# A nanobody against a Clostridiaceae acylphosphatase, mutation by mutation

Target, acylphosphatase from a Clostridiaceae bacterium: MVRDFFIIKGYVQGVGFRYFVSYTAKLYDLTGWIKNCDDGSVQMEAQGKKDSLEEFINKIKIGNGFCEIEDIFINEIKPVKNERNFKIIY

Starting binder, a 120-residue nanobody: QVQLQESGGGLVQAGGSLRLSCAASGSDFILGTTDWDRQAPGKQRELVATILTSYLISYADSVKGRFTISRDNAKNTVYLQMNSLKPEDTAVYYCNAKIYTPDRGIYDYWGQGTQVTVSS

Computed backbone of the complex, before any changes:
Amino acid sequence: MVRDFFIIKGYVQGVGFRYFVSYTAKLYDLTGWIKNCDDGSVQMEAQGKKDSLEEFINKIKIGNGFCEIEDIFINEIKPVKNERNFKIIY
Amino acid sequence: QVQLQESGGGLVQAGGSLRLSCAASGSDFILGTTDWDRQAPGKQRELVATILTSYLISYADSVKGRFTISRDNAKNTVYLQMNSLKPEDTAVYYCNAKIYTPDRGIYDYWGQGTQVTVSS
């Protein structure tokens, strides 16, 4: 199990990005959370199998056709126990 | 403030090895995506290797199989292990990294560079 922290900058708010990411995370059996930040960026944490996270990162970098990622920050962090879902938080 | 410092450069014969280090120092920061670039005299700066995570790494074609990028999160240090060095690897090597701080967000930092010279 690997867990990553993400900060995503670009045209990523108001374009369905969080819903796209949440849906994609669930397809790859990832748990975690995603939120919009006041500075226009999106932050998230995602946890799962290493191969699933790799595919997930590649998929979200491509985007959903409406967002534009200018910059992505990823840092590996300590996994959490007993997390069962991927949720959008505020 | 946060600073990047490269080390490990030097003079080596062709076929030899060097390990470059890029150490981030400061307070209240997280080291993110880190690149090694190089610039030979009279040439444009060239991306050599990138590390996003321990499982998302890429290399320039000219160094694949010879160079290895790695990261030690406890030391906030990224390494470039350079093996089977060739004279054409002679350059100043720079690290640059995205660094997150709570007060500034994500900001790009560059080191001052370390000279690598490979003699034939």

All structures and binding effects here are computed predictions, not experimental findings. Residues are numbered sequentially along each chain, without an antibody numbering scheme.

The site lay on the target's strands and a neighbouring helix. From the binder's CDR1, Ile30 rested on target Phe73 and Asn75. From CDR2, Tyr55 lay against target Val2 and the helix residues Lys50, Leu53, Glu54 and Ile57, and hydrogen-bonded to Asp4, while binder Ser54 hydrogen-bonded to target Glu76. From CDR3, Tyr100 and Ile106 covered target Ile7 and Phe73, and Lys98 formed a salt bridge with target Asp71.

Each round mutated the best binder so far, called the reference, and was judged against it. The starting binder was the first reference.

## Round 1: Ile99→Ala

Ile99→Ala was predicted to make the binder hold the target about as well as before. This CDR3 isoleucine had no steady target contact, and alanine only grazed target Phe73, so there was probably little to lose. Target Asn75 traded a hydrogen bond from the binder's framework Arg71 for one from the backbone of binder Leu31. The reference stayed.

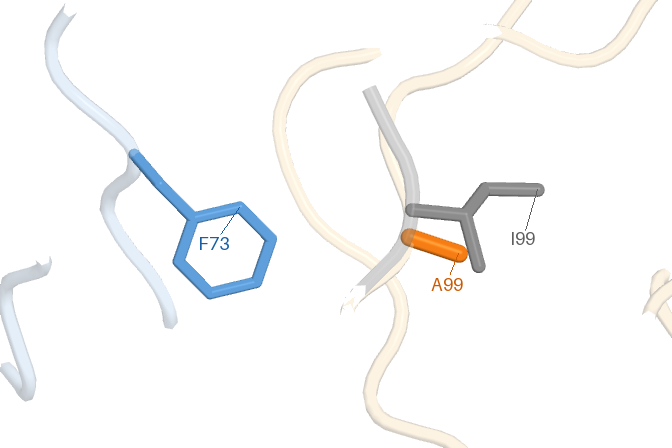
Ile99→Ala near target Phe73, with the old side chain gray, the new one orange and target residues blue, as in all close-ups. The close-ups each come from a single predicted structure, whose polar contacts are dashed; the description keeps to bonds found in a majority of the models.

## Round 2: Tyr100→Arg

For Tyr100→Arg, the computed result was weaker binding. The tyrosine ring had covered target Ile7 and Phe73, whereas the arginine variant could not be placed reliably. A flexible, charged side chain was probably a poor substitute on this hydrophobic patch, and it was not kept.

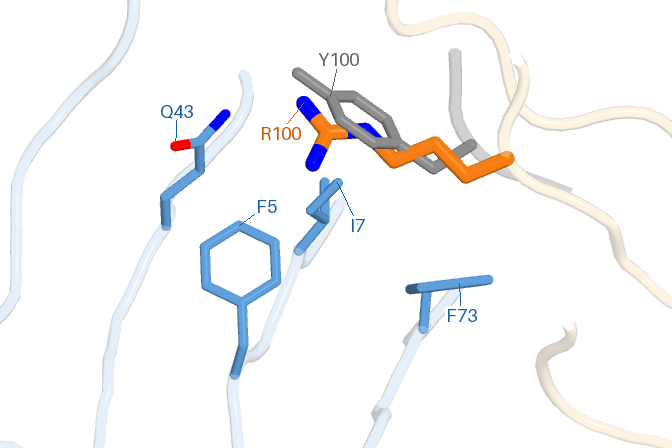
Tyr100→Arg with target Phe5, Ile7, Gln43 and Phe73.

## Round 3: Tyr55→Leu + Tyr100→Pro

The model estimated that Tyr55→Leu + Tyr100→Pro diminished binding. No dependable complex emerged, and the pair was dropped. Leucine could not reproduce Tyr55's hydrogen bond to target Asp4, and proline offered less surface for target Ile7 and Phe73 while constraining the CDR3 backbone. Either change could have been responsible.

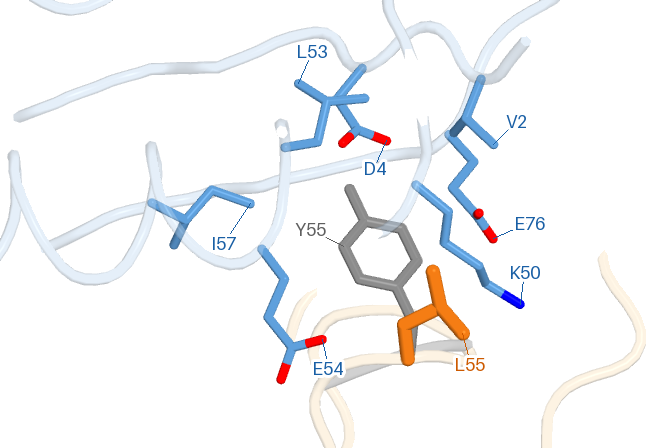
Tyr55→Leu, laid onto the earlier pose, with target Val2, Asp4, Lys50, Leu53, Glu54, Ile57 and Glu76.

## Round 4: Ile106→Phe

Ile106→Phe made the binder a better match for the target in the prediction. Isoleucine had touched target Ile7, Lys9 and Phe73. Phenylalanine kept these, reached Asp71 and Ile72, and added a backbone hydrogen bond to Lys9. The broad ring probably covered the strand surface more fully.

CDR2 also adjusted: binder Tyr55 gained target Glu76 and left Glu54 and Ile57, and binder Thr53 left target Ile74. This variant became the reference.

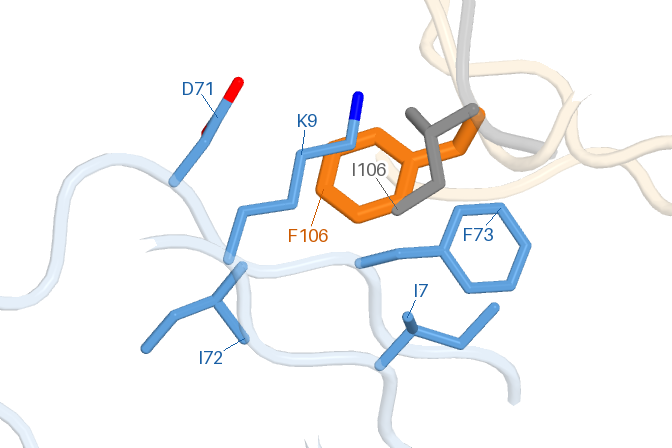
Ile106→Phe with target Ile7, Lys9, Asp71, Ile72 and Phe73.

## Round 5: Leu56→Ile + Phe106→Tyr

Weaker binding was computed for Leu56→Ile + Phe106→Tyr. In CDR2, isoleucine met target Glu54 just as leucine had. Tyr106 gained hydrogen bonds to the side chain and backbone of target Asp71 but lost Ile72. The visible changes pointed to position 106, although this round could not separate the mutations. Neither was carried forward.

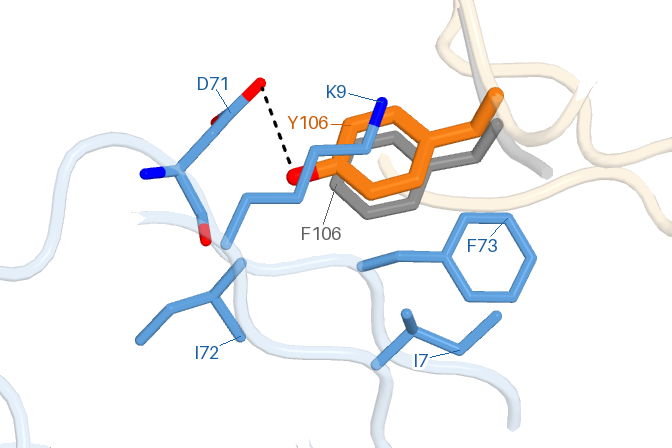
Phe106→Tyr with target Ile7, Lys9, Asp71, Ile72 and Phe73.

## Round 6: Thr33→Arg + Lys98→Thr

By the model's estimate, Thr33→Arg + Lys98→Thr reduced binding. The salt bridge to target Asp71 passed from CDR3 Lys98 to CDR1 Arg33, where threonine had only brushed target Ile74. Thr98 settled on target Phe73. Binder Leu56 gained target Ile57, but Tyr55 lost target Glu76 and Phe106 lost target Ile72. Supplying the charge from another loop apparently did not preserve the surrounding fit, and the reference stood.

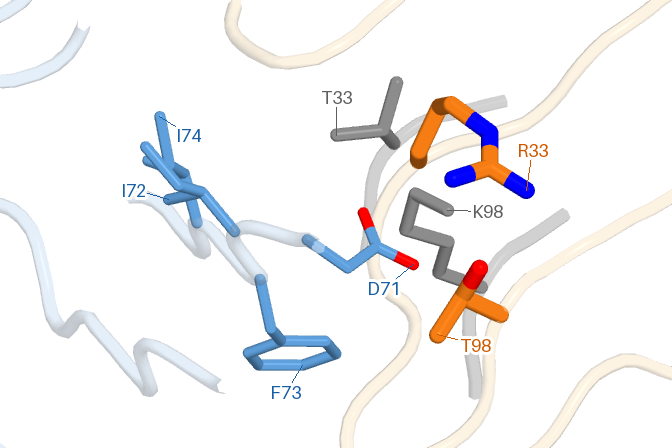
Thr33→Arg + Lys98→Thr with target Asp71, Ile72, Phe73 and Ile74.

## Round 7: Tyr55→Gly + Phe106→Ile

Tyr55→Gly + Phe106→Ile was predicted to make the binder grip the target far less well. Its position became uncertain, and it was discarded. Glycine removed the side chain that had spanned target Val2, Asp4, Lys50, Leu53 and Glu76, while isoleucine undid round 4. Both ends of the interface lost an aromatic ring, a plausible reason for so large a drop.

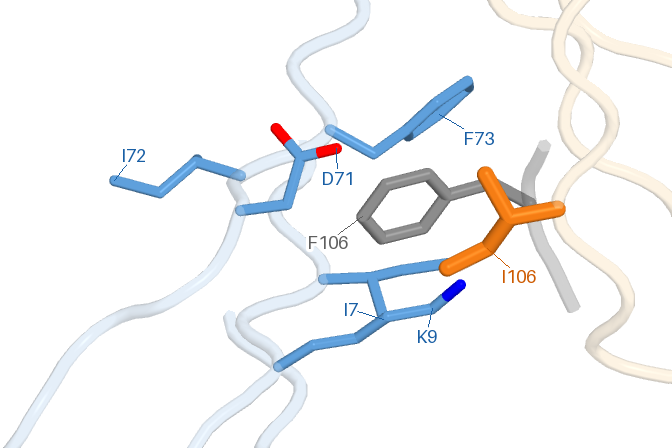
Phe106→Ile, laid onto the earlier pose, with target Ile7, Lys9, Asp71, Ile72 and Phe73.

## Round 8: Ile30→Thr + Gly32→Asn

The calculation for Ile30→Thr + Gly32→Asn gave much weaker binding. Ile30 had leaned on target Phe73 and Asn75, and Gly32 had skimmed Phe73 and Ile74. With no trustworthy model of the new complex, explanations were guesses: threonine offered less hydrophobic surface, and asparagine may have crowded CDR1. The reference was unchanged.

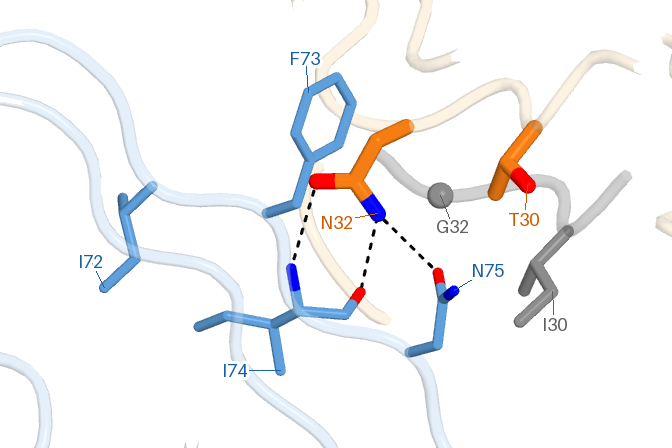
Ile30→Thr + Gly32→Asn with target Ile72, Phe73, Ile74 and Asn75.

## Round 9: Leu56→Asp

The model estimated that Leu56→Asp sharply diminished binding. Leucine had rested against Glu54 on the target helix, and the aspartate variant found no convincing placement. Putting a carboxylate beside that glutamate probably replaced nonpolar contact with charge repulsion. Leucine was retained.

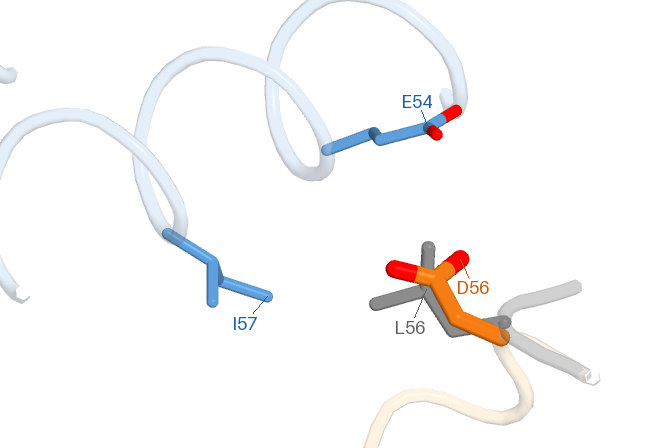
Leu56→Asp, laid onto the earlier pose, with target Glu54 and Ile57.

## Round 10: Ser54→Tyr + Phe106→Tyr

Ser54→Tyr + Phe106→Tyr left the binder much poorer at binding, according to the prediction. The complex could not be modelled with confidence. Ser54 had hydrogen-bonded to target Glu76 through both backbone and side chain, a close arrangement that a bulky ring might disrupt. Because position 106 also changed, serine's share was unknown. Both mutations were dropped.

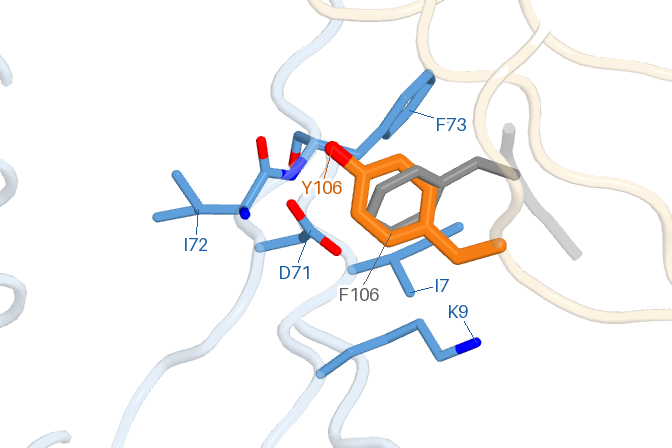
Phe106→Tyr with target Ile7, Lys9, Asp71, Ile72 and Phe73.

## Round 11: Leu31→Tyr + Tyr55→Phe

Computed binding for Leu31→Tyr + Tyr55→Phe was essentially unaltered. The binder shifted, however. Phe55, lacking the hydroxyl to bond with target Asp4, lay on Glu54 and Ile57, and the backbone hydrogen bond from binder position 31 moved from target Asn75 to Ile74.

Binder Ser54 and Leu56 lost their holds on target Glu76 and Glu54, respectively. Meanwhile binder Ile30 gained target Phe5 and Ile74, and binder Leu52 gained target Ile72. These gains may have offset the losses. The reference remained.

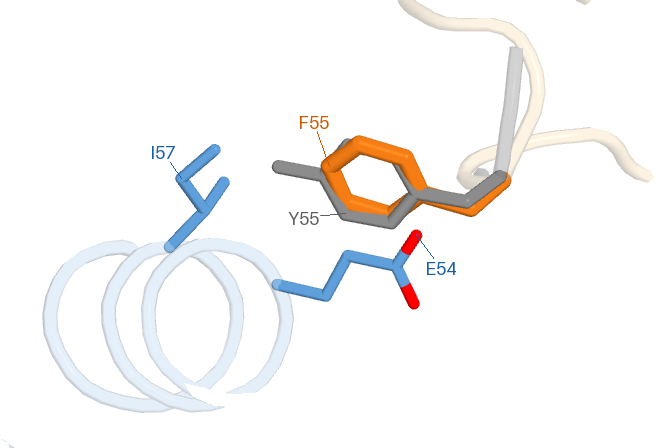
Tyr55→Phe with target Glu54 and Ile57, the old binder laid onto the new pose.

## Round 12: Leu52→Val + Tyr107→Ala

The model estimated that Leu52→Val + Tyr107→Ala boosted binding. In CDR2, Leu52 had only grazed target Lys61 and Ile74, whereas the shorter valine sat firmly against Ile74. In CDR3, Tyr107 had brushed target Lys9, and alanine made no steady contact. A snugger hydrophobic fit at position 52 was a plausible cause, but neither mutation was tested alone. Both entered the new reference.

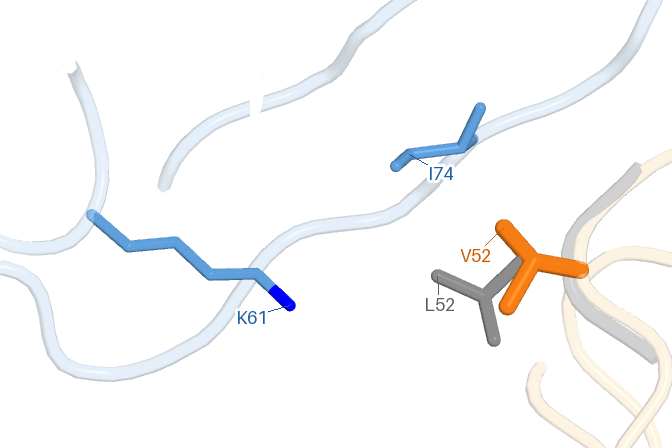
Leu52→Val with target Lys61 and Ile74.

## Round 13: Phe106→Tyr

Phe106→Tyr, now on its own, was predicted to make the binder hold the target far more weakly. Tyrosine hydrogen-bonded to target Asp71, and binder Asp108 no longer sat close to that like charge, both seemingly helpful changes. Yet the backbone hydrogen bond to target Lys9 disappeared and, as in round 5, so did the contact with Ile72. The hydroxyl may have drawn the ring out of its best position, showing that a new hydrogen bond need not be a net gain. Phenylalanine stayed.

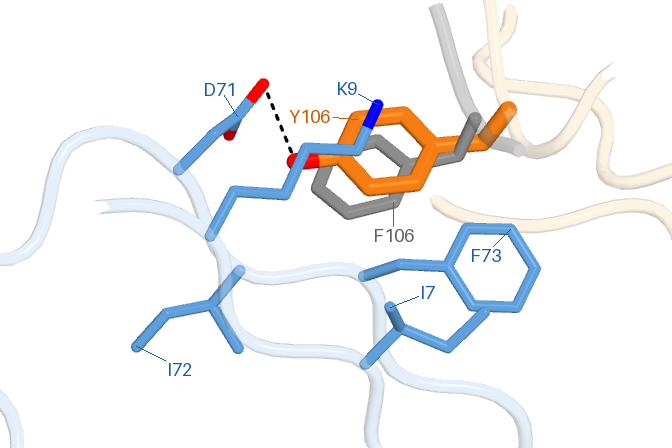
Phe106→Tyr with target Ile7, Lys9, Asp71, Ile72 and Phe73.

## Round 14: Thr33→Pro

For Thr33→Pro, the calculation returned about the same binding. Threonine had made slight contact with target Ile74, while proline lay against Phe73. The backbone hydrogen bond from binder Leu31 to target Asn75 was lost, perhaps cancelling that gain. The reference kept threonine.

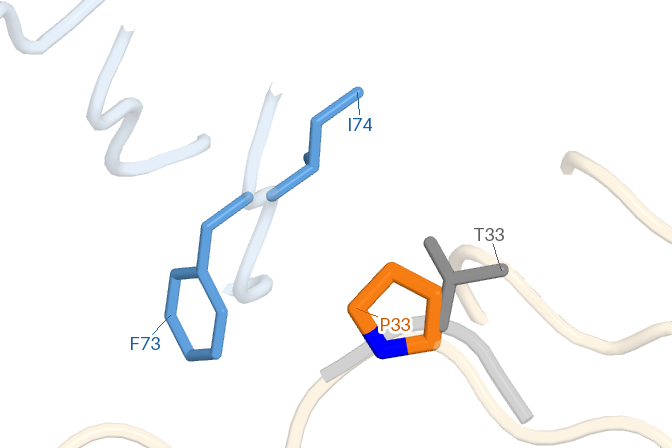
Thr33→Pro with target Phe73 and Ile74.

## Round 15: Leu31→Phe

In the model's estimate, Leu31→Phe greatly reduced binding. Both residues made the same backbone hydrogen bond to target Asn75, so the contacts did not explain the result. Nor was bulk a sufficient explanation, since tyrosine had been tolerated here in round 11, albeit with another mutation and a shifted pose. Leucine remained.

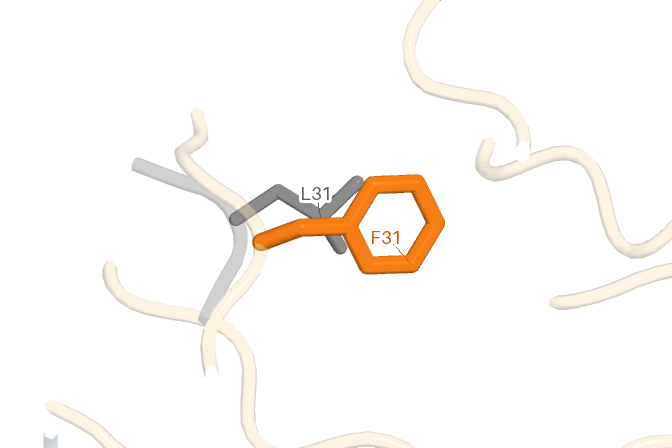
Leu31→Phe, with no target residue close enough to be drawn.

## Round 16: Val52→Trp + Phe106→Ile

Val52→Trp + Phe106→Ile made the binder a far poorer partner in the prediction. Despite its size, tryptophan only skimmed target Lys61 and Ile74, losing valine's close fit. Ile106 gave up target Asp71, Ile72 and the backbone hydrogen bond to Lys9. Binder Thr53 and Tyr55 also left target Glu76, and new contacts with target Ile74 and Ile57 apparently did not compensate. Both mutations may have contributed, and neither was kept.

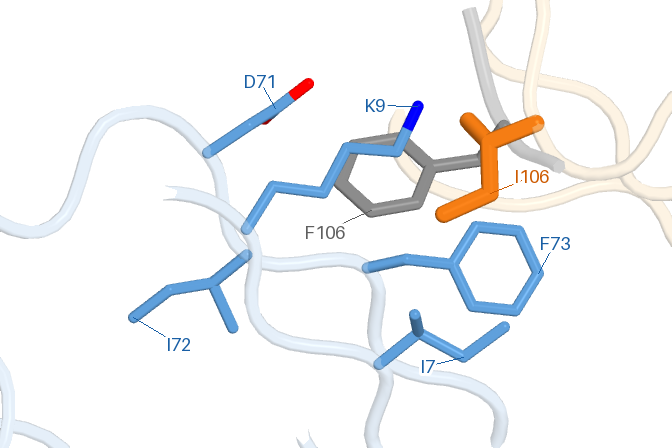
Phe106→Ile with target Ile7, Lys9, Asp71, Ile72 and Phe73.

## Round 17: Ile30→Leu + Leu56→Ile

Tighter binding was computed for Ile30→Leu + Leu56→Ile. Leu30 kept target Phe73 and Asn75 and also reached Phe5, while Ile56 retained the contact with target Glu54. Leucine branches farther from the backbone than isoleucine, which may have extended its reach across the aromatic patch, though the credit belonged to the pair. This variant became the reference.

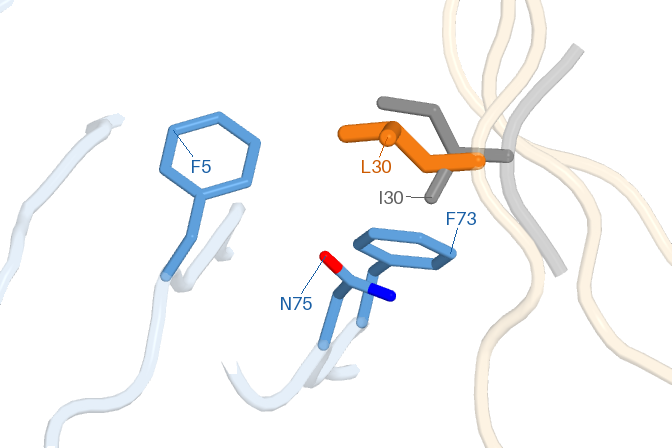
Ile30→Leu with target Phe5, Phe73 and Asn75.

## Round 18: Tyr100→Ser

The model estimated that Tyr100→Ser weakened binding. Tyrosine had spanned target Phe5, Ile7 and Phe73, but serine reached only Phe73. Binder Lys98 also lost target Phe73, and binder Thr53 lost target Glu76. Together with the arginine result, this suggested that the patch needed a broad hydrophobic face. The reference held.

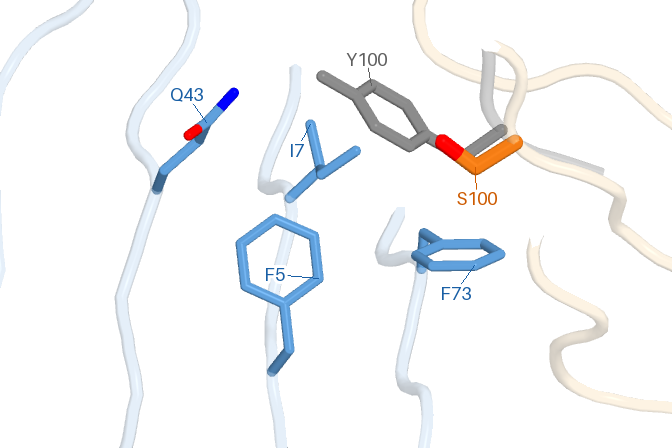
Tyr100→Ser with target Phe5, Ile7, Gln43 and Phe73.

## Round 19: Ser54→Gly + Tyr55→Lys

Ser54→Gly + Tyr55→Lys was predicted to make the binder attach much more weakly. Gly54 lost the hydrogen bonds to target Glu76. Lys55 abandoned the tyrosine's site around target Val2, Asp4, Lys50 and Leu53, instead forming a salt bridge with Glu55 and touching Asn58.

The whole binder shifted. Its Leu30 gained target Phe6, Ile7 and Ile74, but its Leu31, Val52 and Thr53 lost their partners. The new contacts apparently could not replace the CDR2 anchoring, and the pair was rejected.

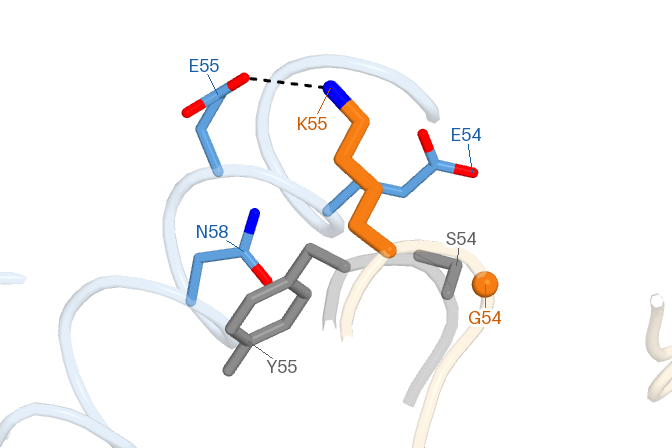
Ser54→Gly + Tyr55→Lys with target Glu54, Glu55 and Asn58, the old binder laid onto the new pose.

## The final design

The best design was the reference from round 17, carrying Ile30→Leu + Leu52→Val + Leu56→Ile + Ile106→Phe + Tyr107→Ala. It was predicted to bind far better than the starting nanobody, with a confidently modelled interface.

Final binder: QVQLQESGGGLVQAGGSLRLSCAASGSDFLLGTTDWDRQAPGKQRELVATIVTSYIISYADSVKGRFTISRDNAKNTVYLQMNSLKPEDTAVYYCNAKIYTPDRGFADYWGQGTQVTVSS

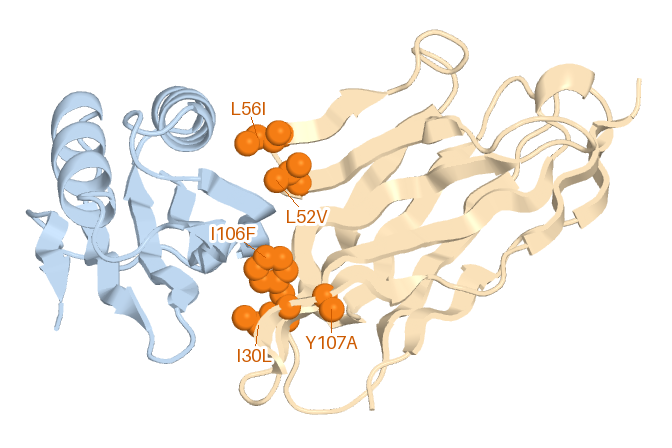
The final complex, with the target pale blue, the binder pale orange and side chains that differ from the start as orange spheres.

## What this target wants from a binder

The predictions favored broad hydrophobic coverage of target Phe5, Ile7 and Phe73, supplied by binder Leu30, Tyr100 and Phe106. The clearest evidence was at position 106, where phenylalanine also reached target Ile72 and outperformed both isoleucine and tyrosine. At position 100, tyrosine was preferred to arginine or serine.

In CDR2, the predictions favored compact Val52 against target Ile74, Ser54 hydrogen-bonded to target Glu76, an aromatic ring at 55 against the helix, and an aliphatic residue at 56 beside target Glu54. Tyr55 also bonded to target Asp4, though phenylalanine was tolerated in a shifted pose. Binder Lys98 paired with target Asp71, and the Leu31 backbone bonded to target Asn75. Support for the side chains at positions 30, 52, 54, 55 and 98 came only from combined mutations, so it was less certain.

The predictions argued against aspartate at 56, phenylalanine at 31, and trading a well-seated ring for a new hydrogen bond or salt bridge. On this target, they favored extending nonpolar contact while keeping the existing polar anchors in place.